User: The target is an EVE domain-containing protein from Chloroflexota: MMTDHWNYNLPWYHGSQQELTILQVGSSITQDRDIARVFSHRPGLSTVEDDGTMKHNGIAAGYLHIVDEPITADDVEPHPHPINASKWEWLTKREIKVRLIEQPALRVDELLTEEEIAALRERQQRVGQETFRA

The starting design is a 72-residue minibinder: GIHIWHDELDGFEWNVTLREANPGIYVLNLAYRRKPKEGEDAAASAAKRPRVQHFIRMTAEELRAYLAWVQQ

This is the structural model for those sequences.
Amino acid sequence: MMTDHWNYNLPWYHGSQQELTILQVGSSITQDRDIARVFSHRPGLSTVEDDGTMKHNGIAAGYLHIVDEPITADDVEPHPHPINASKWEWLTKREIKVRLIEQPALRVDELLTEEEIAALRERQQRVGQETFRA
Amino acid sequence: GIHIWHDELDGFEWNVTLREANPGIYVLNLAYRRKPKEGEDAAASAAKRPRVQHFIRMTAEELRAYLAWVQQ
């Protein structure tokens, strides 16, 4: 399986729009520092493609954290849903200690254009209507 | 908890998840990719069907507003 020989000893990161000392159960966690950084930006619209391309609508830095305790295979799991599965997205199985390491600078080459944001909003509306009707 | 919805739209399969990522912060994830073509094995073709994921982080107030908006 993908995780049979995974190196859990490499650093784990979490980006958030608030400063944290603990990740709750079910939090996203990743060894990809760049993805965690993108998820820290405010406002919180972001896209991730399978080739690693990341974009966001952020205009203000958030908070990049590193895990501050040992992590073993019992503590995390790859995202359990097949369509969401990736090498980078894992979920915590328990509370995990973290500490702030950076409020990252924005990268202009990761910004969504106004046209891209409008297209994403249109899709969000259509999918949201189908998903949350009632 | 994680709430998961599945459906199909415009030749794509998509999945919506919603969870509380931090206290008072909710993450909506829209993940989608093209459906397998006839005769194409879903698992074997995963690399040929790249996925795009949208993540939208919202406060509880923003989530309520989003839900009201999509019902219009």
């Amino acid at each position: 399986m993908m995780t049979d020989h995974w190196n859990y000893n490499l650093p784990w990161y979490h980006g958030s729009q608030q400063e944290l000392t603990i990740l709750q159960v079910g939090s996203s966690i990743t060894q990809d520092r760049d993805i965690a950084r993108v998820f820290s930006h405010r406002p919180g619209l972001s896209t991730v493609e399978d080739d690693g391309t990341m974009k966001h609508n952020g205009i203000a830095a958030g908070y990049l954290h590193i895990v501050d305790e040992p992590i073993t295979a019992d503590d995390v799991e790859p995202h359990p849903h097949p369509i969401n599965a990736s090498k980078w997205e894992w979920l915590t199985k328990r509370e995990i200690k973290v500490r702030l390491i950076e409020q990252p600078a924005l990268r202009v080459d990761e910004l969504l254009t106004e046209e891209e944001i409008a297209a994403l909003r249109e899709r969000q509306q259509r999918v949201g209507q189908e998903t949350f009707r009632a | 908890g994680i709430h998961i919805w599945h459906d199909e739209l415009d030749g794509f399969e998509w999945n919506v998840t919603l969870r509380e990522a931090n206290p008072g912060i909710y993450v909506l994830n829209l993940a989608y990719r093209r459906k397998p073509k006839e005769g194409e094995d879903a698992a074997a073709s995963a690399a040929k069907r790249p996925r795009v994921q949208h993540f939208i982080r919202m406060t509880a107030e923003e989530l309520r507003a989003y839900l009201a908006w999509v019902q219009q």

How does it sit?

Model: Its fourth strand pairs with the target backbone at Gly44, Ser46 and Val48. Binder Phe55 rests against target Phe39, Val48 and Trp88, and binder Arg51 forms a salt bridge with target Asp50. The binder's sheet and second helix hold the target helix around Arg123 to Phe132. All structures and outcomes here are computed, not measured.

User: For the first step, what does mutating binder asparagine 29 to leucine do to the interaction?

Model: Nothing notable; it is predicted to hold. Either side chain on this third strand only grazes target Asn84.

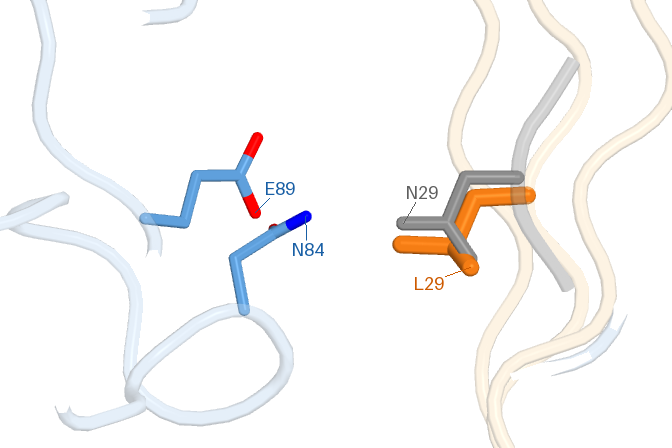
Asparagine 29 (gray) to leucine (orange), with target Asn84 and Glu89 (blue). Here and below, any dashes link polar atoms that lie close in one sampled model; a bond that most other predictions lack is treated as absent in the text.

User: Suppose someone changes tyrosine 66 to glutamate. Is that an upgrade?

Model: No, a predicted downgrade. This helix tyrosine hydrogen-bonds to the target's Gln124 backbone and leans on its Phe132. Glutamate still bonds to Gln124 but loses the aromatic contact, the likely cost.

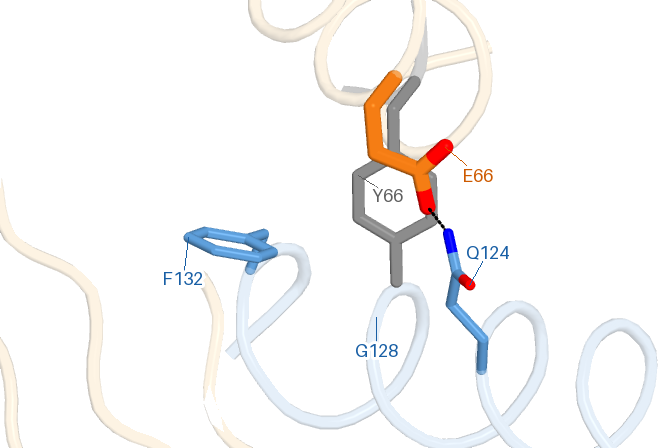
Tyrosine 66 to glutamate, with target Gln124 and Phe132.

User: True or false: arginine 57 to glutamine strengthens binding.

Model: False; predicted binding is essentially unchanged. Both keep the fourth strand's backbone bond to target Gly44, which needs no particular side chain.

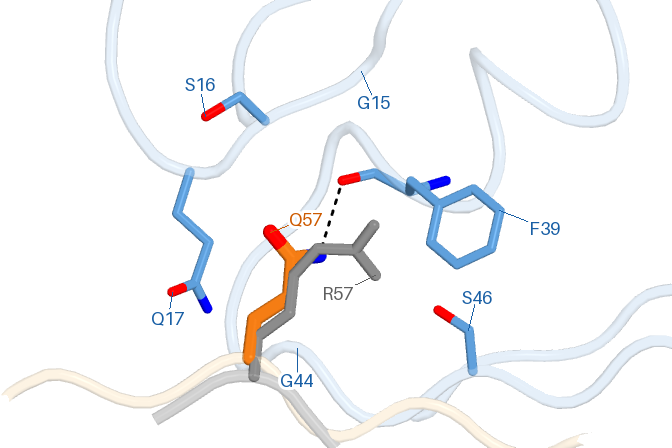
Arginine 57 to glutamine, with target Phe39 and Gly44.

User: Does it bind better with tryptophan 69 to serine?

Model: Yes, predicted binding improves, making this the running best. The bulky ring lies against target Gln125, whereas serine hydrogen-bonds to it. A small polar helix residue may suit that amide better.

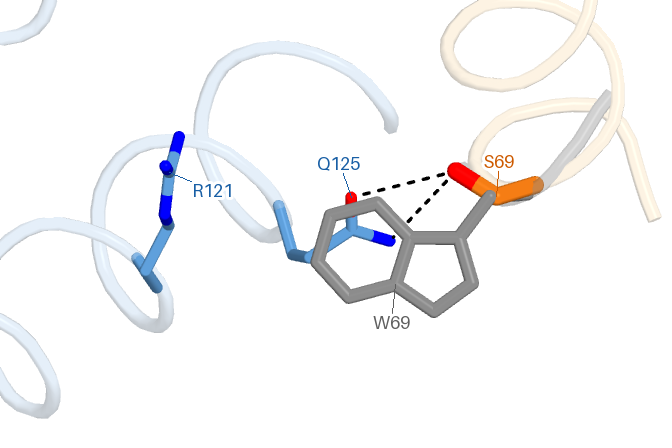
Tryptophan 69 to serine, with target Arg121 and Gln125.

User: What do isoleucine 2 to alanine, glutamate 13 to glycine and asparagine 15 to methionine do on top of that?

Model: The modelled interaction holds. The first two remove only marginal contacts, and second-strand Met15 keeps target Ile83 while losing His81. Elsewhere, a salt bridge to target Glu49 appears as one to Arg126 goes, perhaps balancing out.

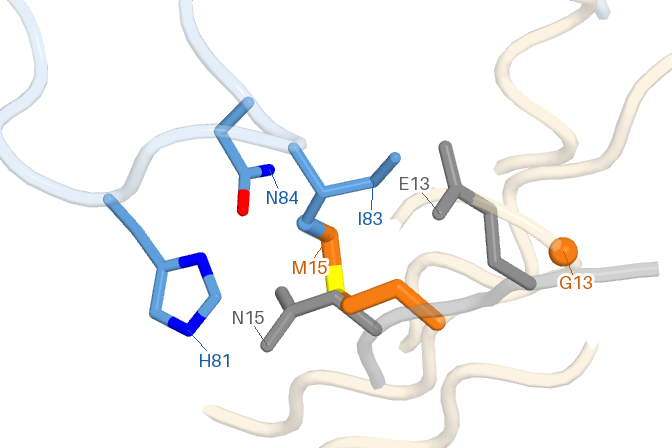
Asparagine 15 to methionine and glutamate 13 to glycine, with target His81 and Ile83.

User: Would leucine 30 to tryptophan be an upgrade?

Model: No, a computed downgrade. This third-strand position keeps target Val127 and reaches Gln124, but binder Tyr66 stops resting against Gln124. The large ring may crowd its neighbours.

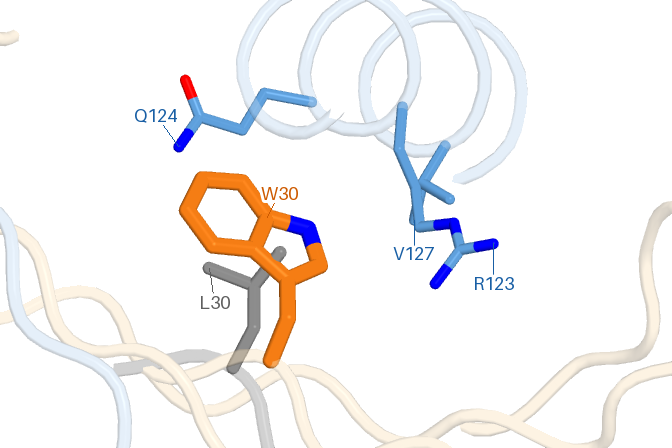
Leucine 30 to tryptophan, with target Gln124 and Val127.

User: True or false: leucine 18 to phenylalanine, asparagine 29 to glutamine and tyrosine 66 to glutamine together strengthen binding.

Model: False; predicted binding gets far weaker. Binder positions 18 and 66 both lose target Phe132. That probably outweighs Gln29's new hydrogen bonds to target His79 and Glu89, though no mutation is isolated.

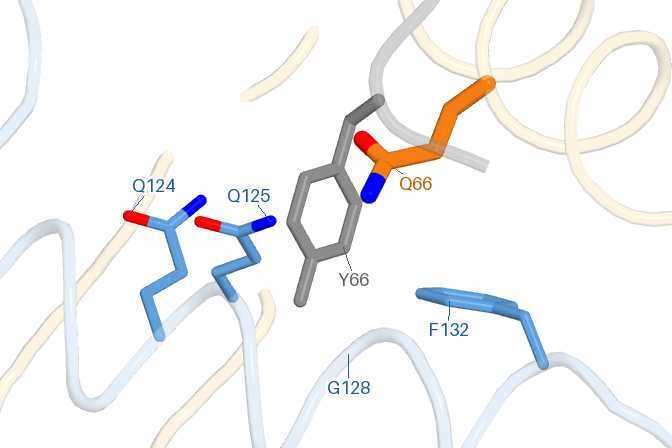
Tyrosine 66 to glutamine, with target Gln124 and Phe132.

User: Is binding better with histidine 54 to valine?

Model: No, it is predicted to be about the same. This fourth-strand residue stays against target Leu120 and trades Leu45 for Thr47, apparently an even exchange.

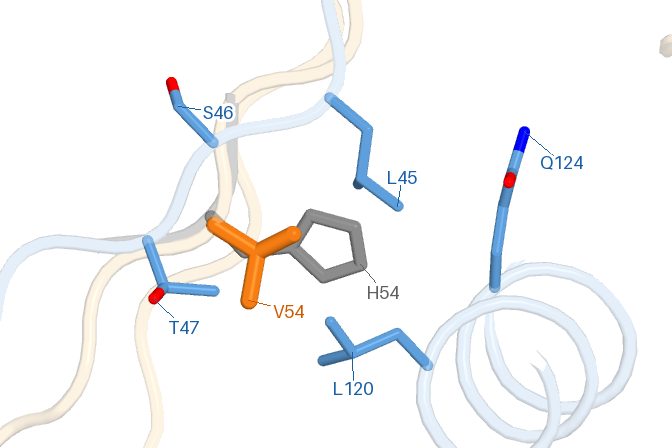
Histidine 54 to valine, with target Leu45, Thr47 and Leu120.

User: What does phenylalanine 12 to serine do?

Model: It loosens the predicted interaction. The second-strand ring only brushes target Arg123 and serine makes no lasting contact, so direct contacts explain little. The ring may support binder Trp14, which loses target Thr131.

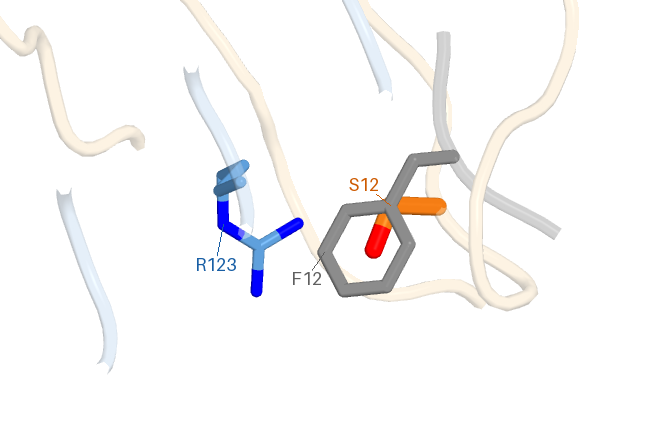
Phenylalanine 12 to serine, with target Arg123.

User: Suppose a step combines asparagine 22 to glutamate, histidine 54 to valine and isoleucine 56 to valine. An upgrade?

Model: No, more of a wash in the predictions. Binder Glu22 keeps the hydrogen bond to target Ser16 and adds His14 and Gln18, but leaves Leu20. The valines retain target Leu120 and Gln124.

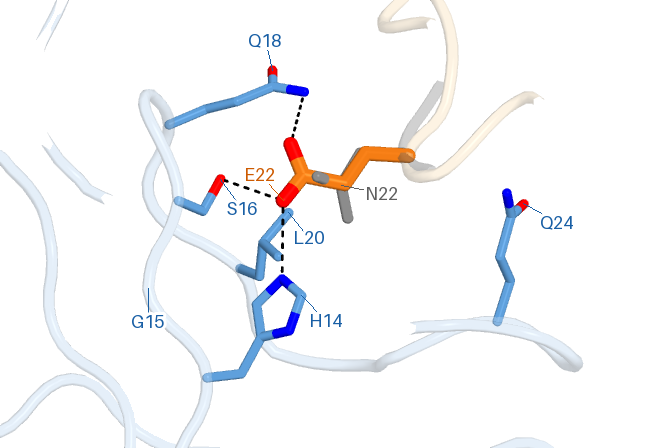
Asparagine 22 to glutamate, with target His14, Ser16 and Gln18.

User: True or false: asparagine 15 to serine, glutamine 53 to asparagine and tyrosine 66 to leucine strengthen binding.

Model: False; computed binding is far weaker. Ser15 trades target Ile83 for Asn84, Asn53 keeps its strand pairing but loses target Glu89, and Leu66 holds neither target Gln124 nor Phe132. Any of these may contribute.

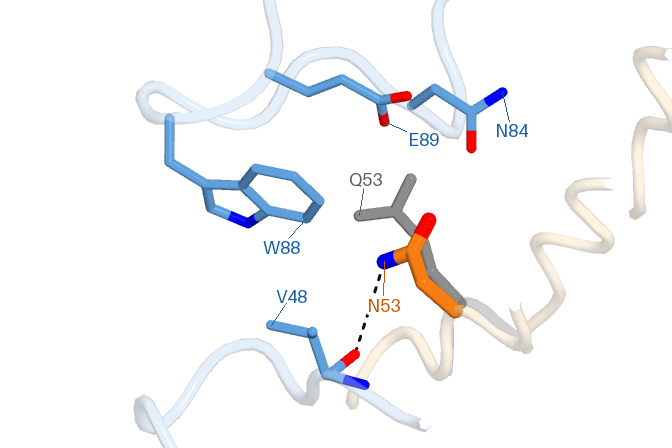
Glutamine 53 to asparagine, with target Val48 and Glu89.

User: Does it bind better with alanine 21 to asparagine, proline 50 to phenylalanine and tyrosine 66 to alanine?

Model: No, it is predicted to bind far worse. Asn21 bonds to target Ser27 and Ser28, and loop residue Phe50 meets target Asp51, but Ala66 loses the target helix. The missing tyrosine is a recurring suspect, though not isolated here.

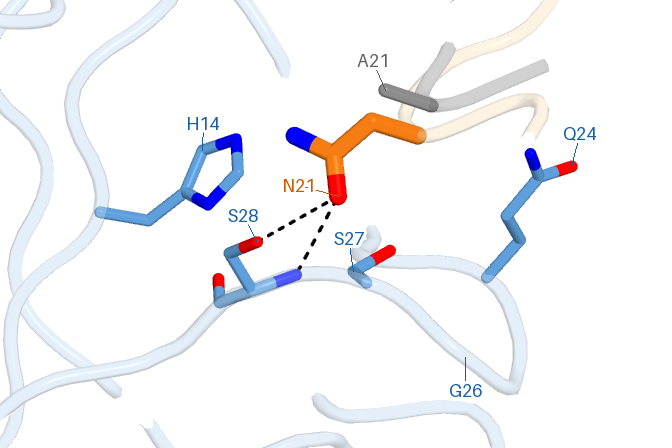
Alanine 21 to asparagine, with target Ser27 and Ser28.

User: What does arginine 57 to valine do?

Model: Nothing notable; the modelled interaction holds. Valine gives up target Phe39 but keeps Gln17 and the Gly44 backbone bond, again suggesting that the charge is dispensable.

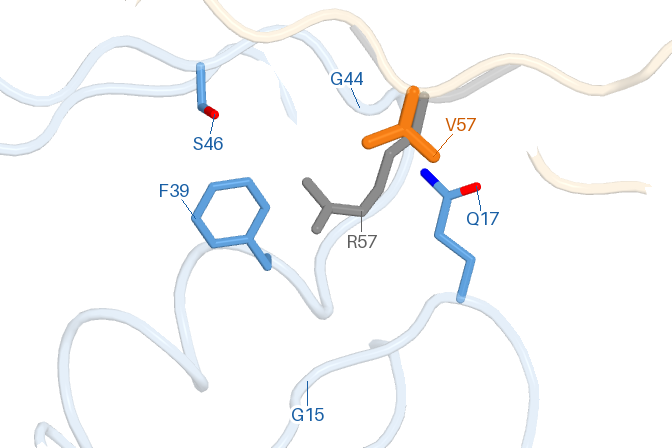
Arginine 57 to valine, with target Gln17, Phe39 and Gly44.

User: Would leucine 28 to arginine be an upgrade?

Model: No, a predicted downgrade. This third-strand position swaps contact with target Phe132 for a hydrogen bond to Gln124. A charge probably fits poorly in that nonpolar patch.

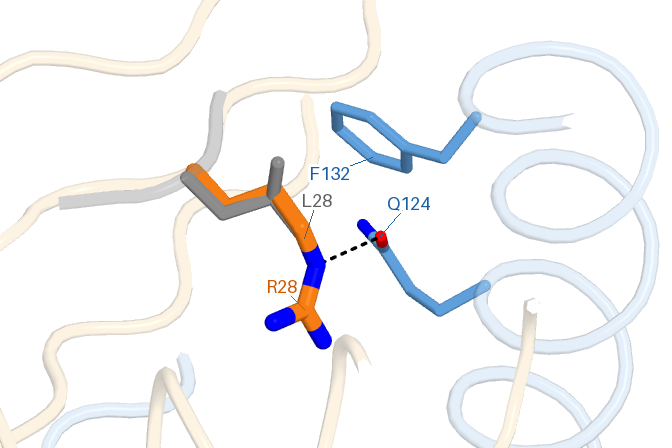
Leucine 28 to arginine, with target Gln124 and Phe132.

User: True or false: tryptophan 14 to tyrosine strengthens binding.

Model: True, predicted binding improves, and Tyr14 joins Ser69 in the running best. On the second strand, tryptophan touches target Val127, Glu130 and Thr131. Tyrosine keeps Val127 and both lies against and hydrogen-bonds to Arg123, so its hydroxyl plausibly helps.

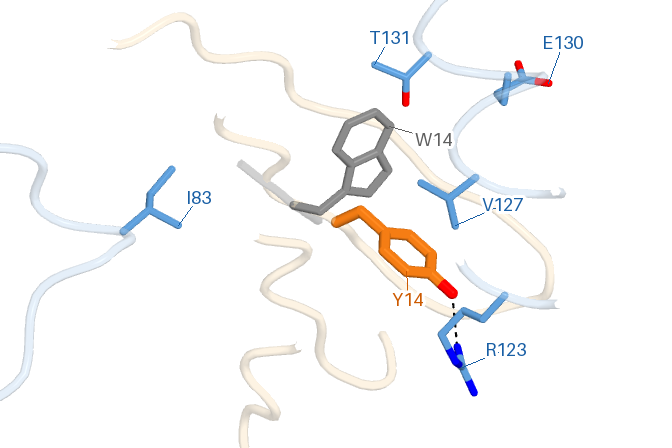
Tryptophan 14 to tyrosine, with target Arg123 and Val127.

User: Is binding better with aspartate 7 to valine, asparagine 22 to aspartate and histidine 54 to valine?

Model: Yes, better by prediction, and all three enter the running best. First-strand Val7 settles against target Glu130 and Thr131, where aspartate has no steady contact and risks repulsion. Asp22 turns a glancing contact into hydrogen bonds with target His14 and Ser16, and Val54 adds target Thr47. Val54 alone is neutral in an earlier step, hinting at the other two, but their shares are unknown.

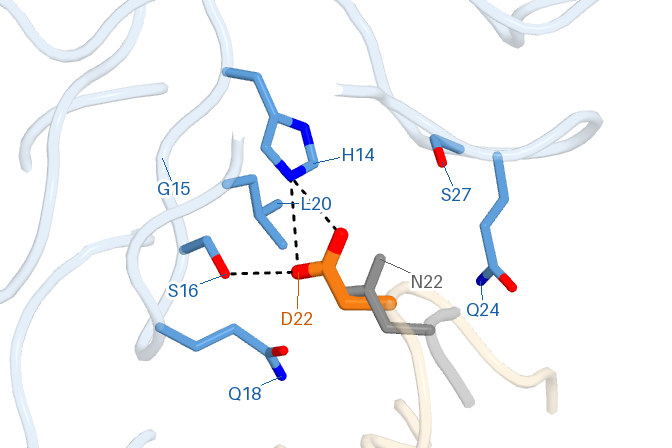
Asparagine 22 to aspartate, with target His14 and Ser16.

User: What does tyrosine 32 to tryptophan do?

Model: The computed interaction holds. Either ring on the third strand covers target Arg123. Tyrosine's hydrogen bond disappears, perhaps offset by new contacts with target Leu45 elsewhere.

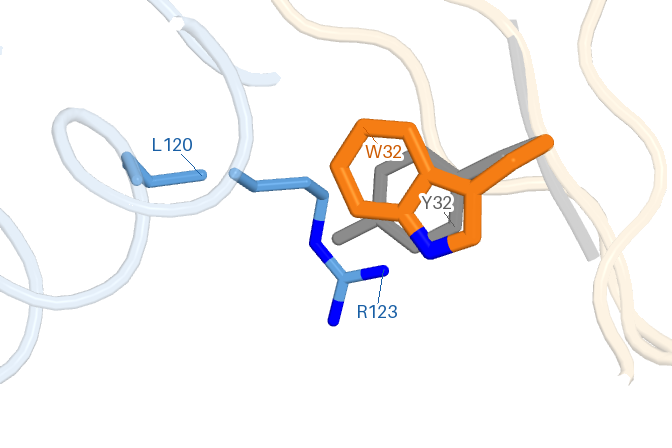
Tyrosine 32 to tryptophan, with target Leu120 and Arg123.

User: Would isoleucine 4 to phenylalanine be an upgrade?

Model: No, a predicted wash. This loop position loses target His81, suggesting that contact matters little.

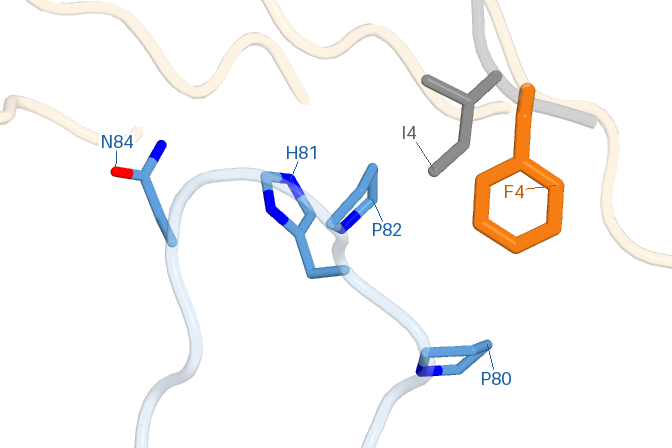
Isoleucine 4 to phenylalanine, with target Pro80 and His81.

User: Which design is best overall?

Model: The one carrying Val7, Tyr14, Asp22, Val54 and Ser69. It is predicted to bind far better than the start, with a confidently modelled interface: GIHIWHVELDGFEYNVTLREADPGIYVLNLAYRRKPKEGEDAAASAAKRPRVQVFIRMTAEELRAYLASVQQ

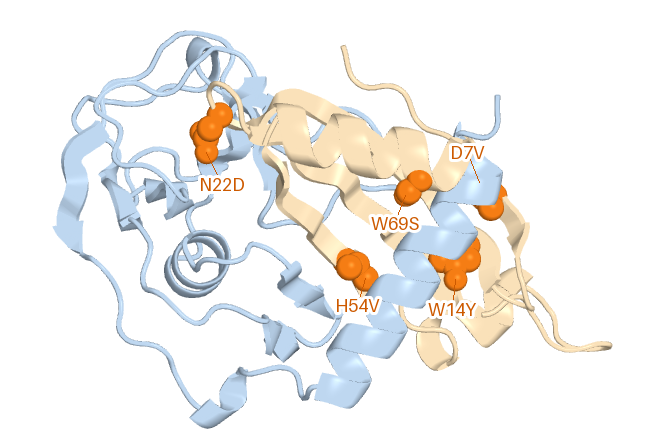
The final complex, with the target pale blue, the binder pale orange and the changed side chains as orange spheres.

User: What does this target want from a binder?

Model: The predictions favor a strand paired along target Gly44 to Asp50, with binder Phe55 in the aromatic patch and Arg51 at the salt bridge, although no step varies those two. They also favor nonpolar cover for target Phe132, particularly from binder Leu28 and Tyr66, whose hydroxyl can reach the target's Gln124 backbone.

Elsewhere on the binder, they prefer tyrosine at 14, a small polar residue at 69 and, as a group, valines at 7 and 54 with aspartate at 22. Positions 4, 29, 32 and 57 tolerate the single mutations tried. The predictions argue against replacing Tyr66, putting arginine at 28, enlarging Leu30 to tryptophan or shrinking Phe12 to serine. In these variants, extra hydrogen bonds do not appear to repay lost packing around target Phe132.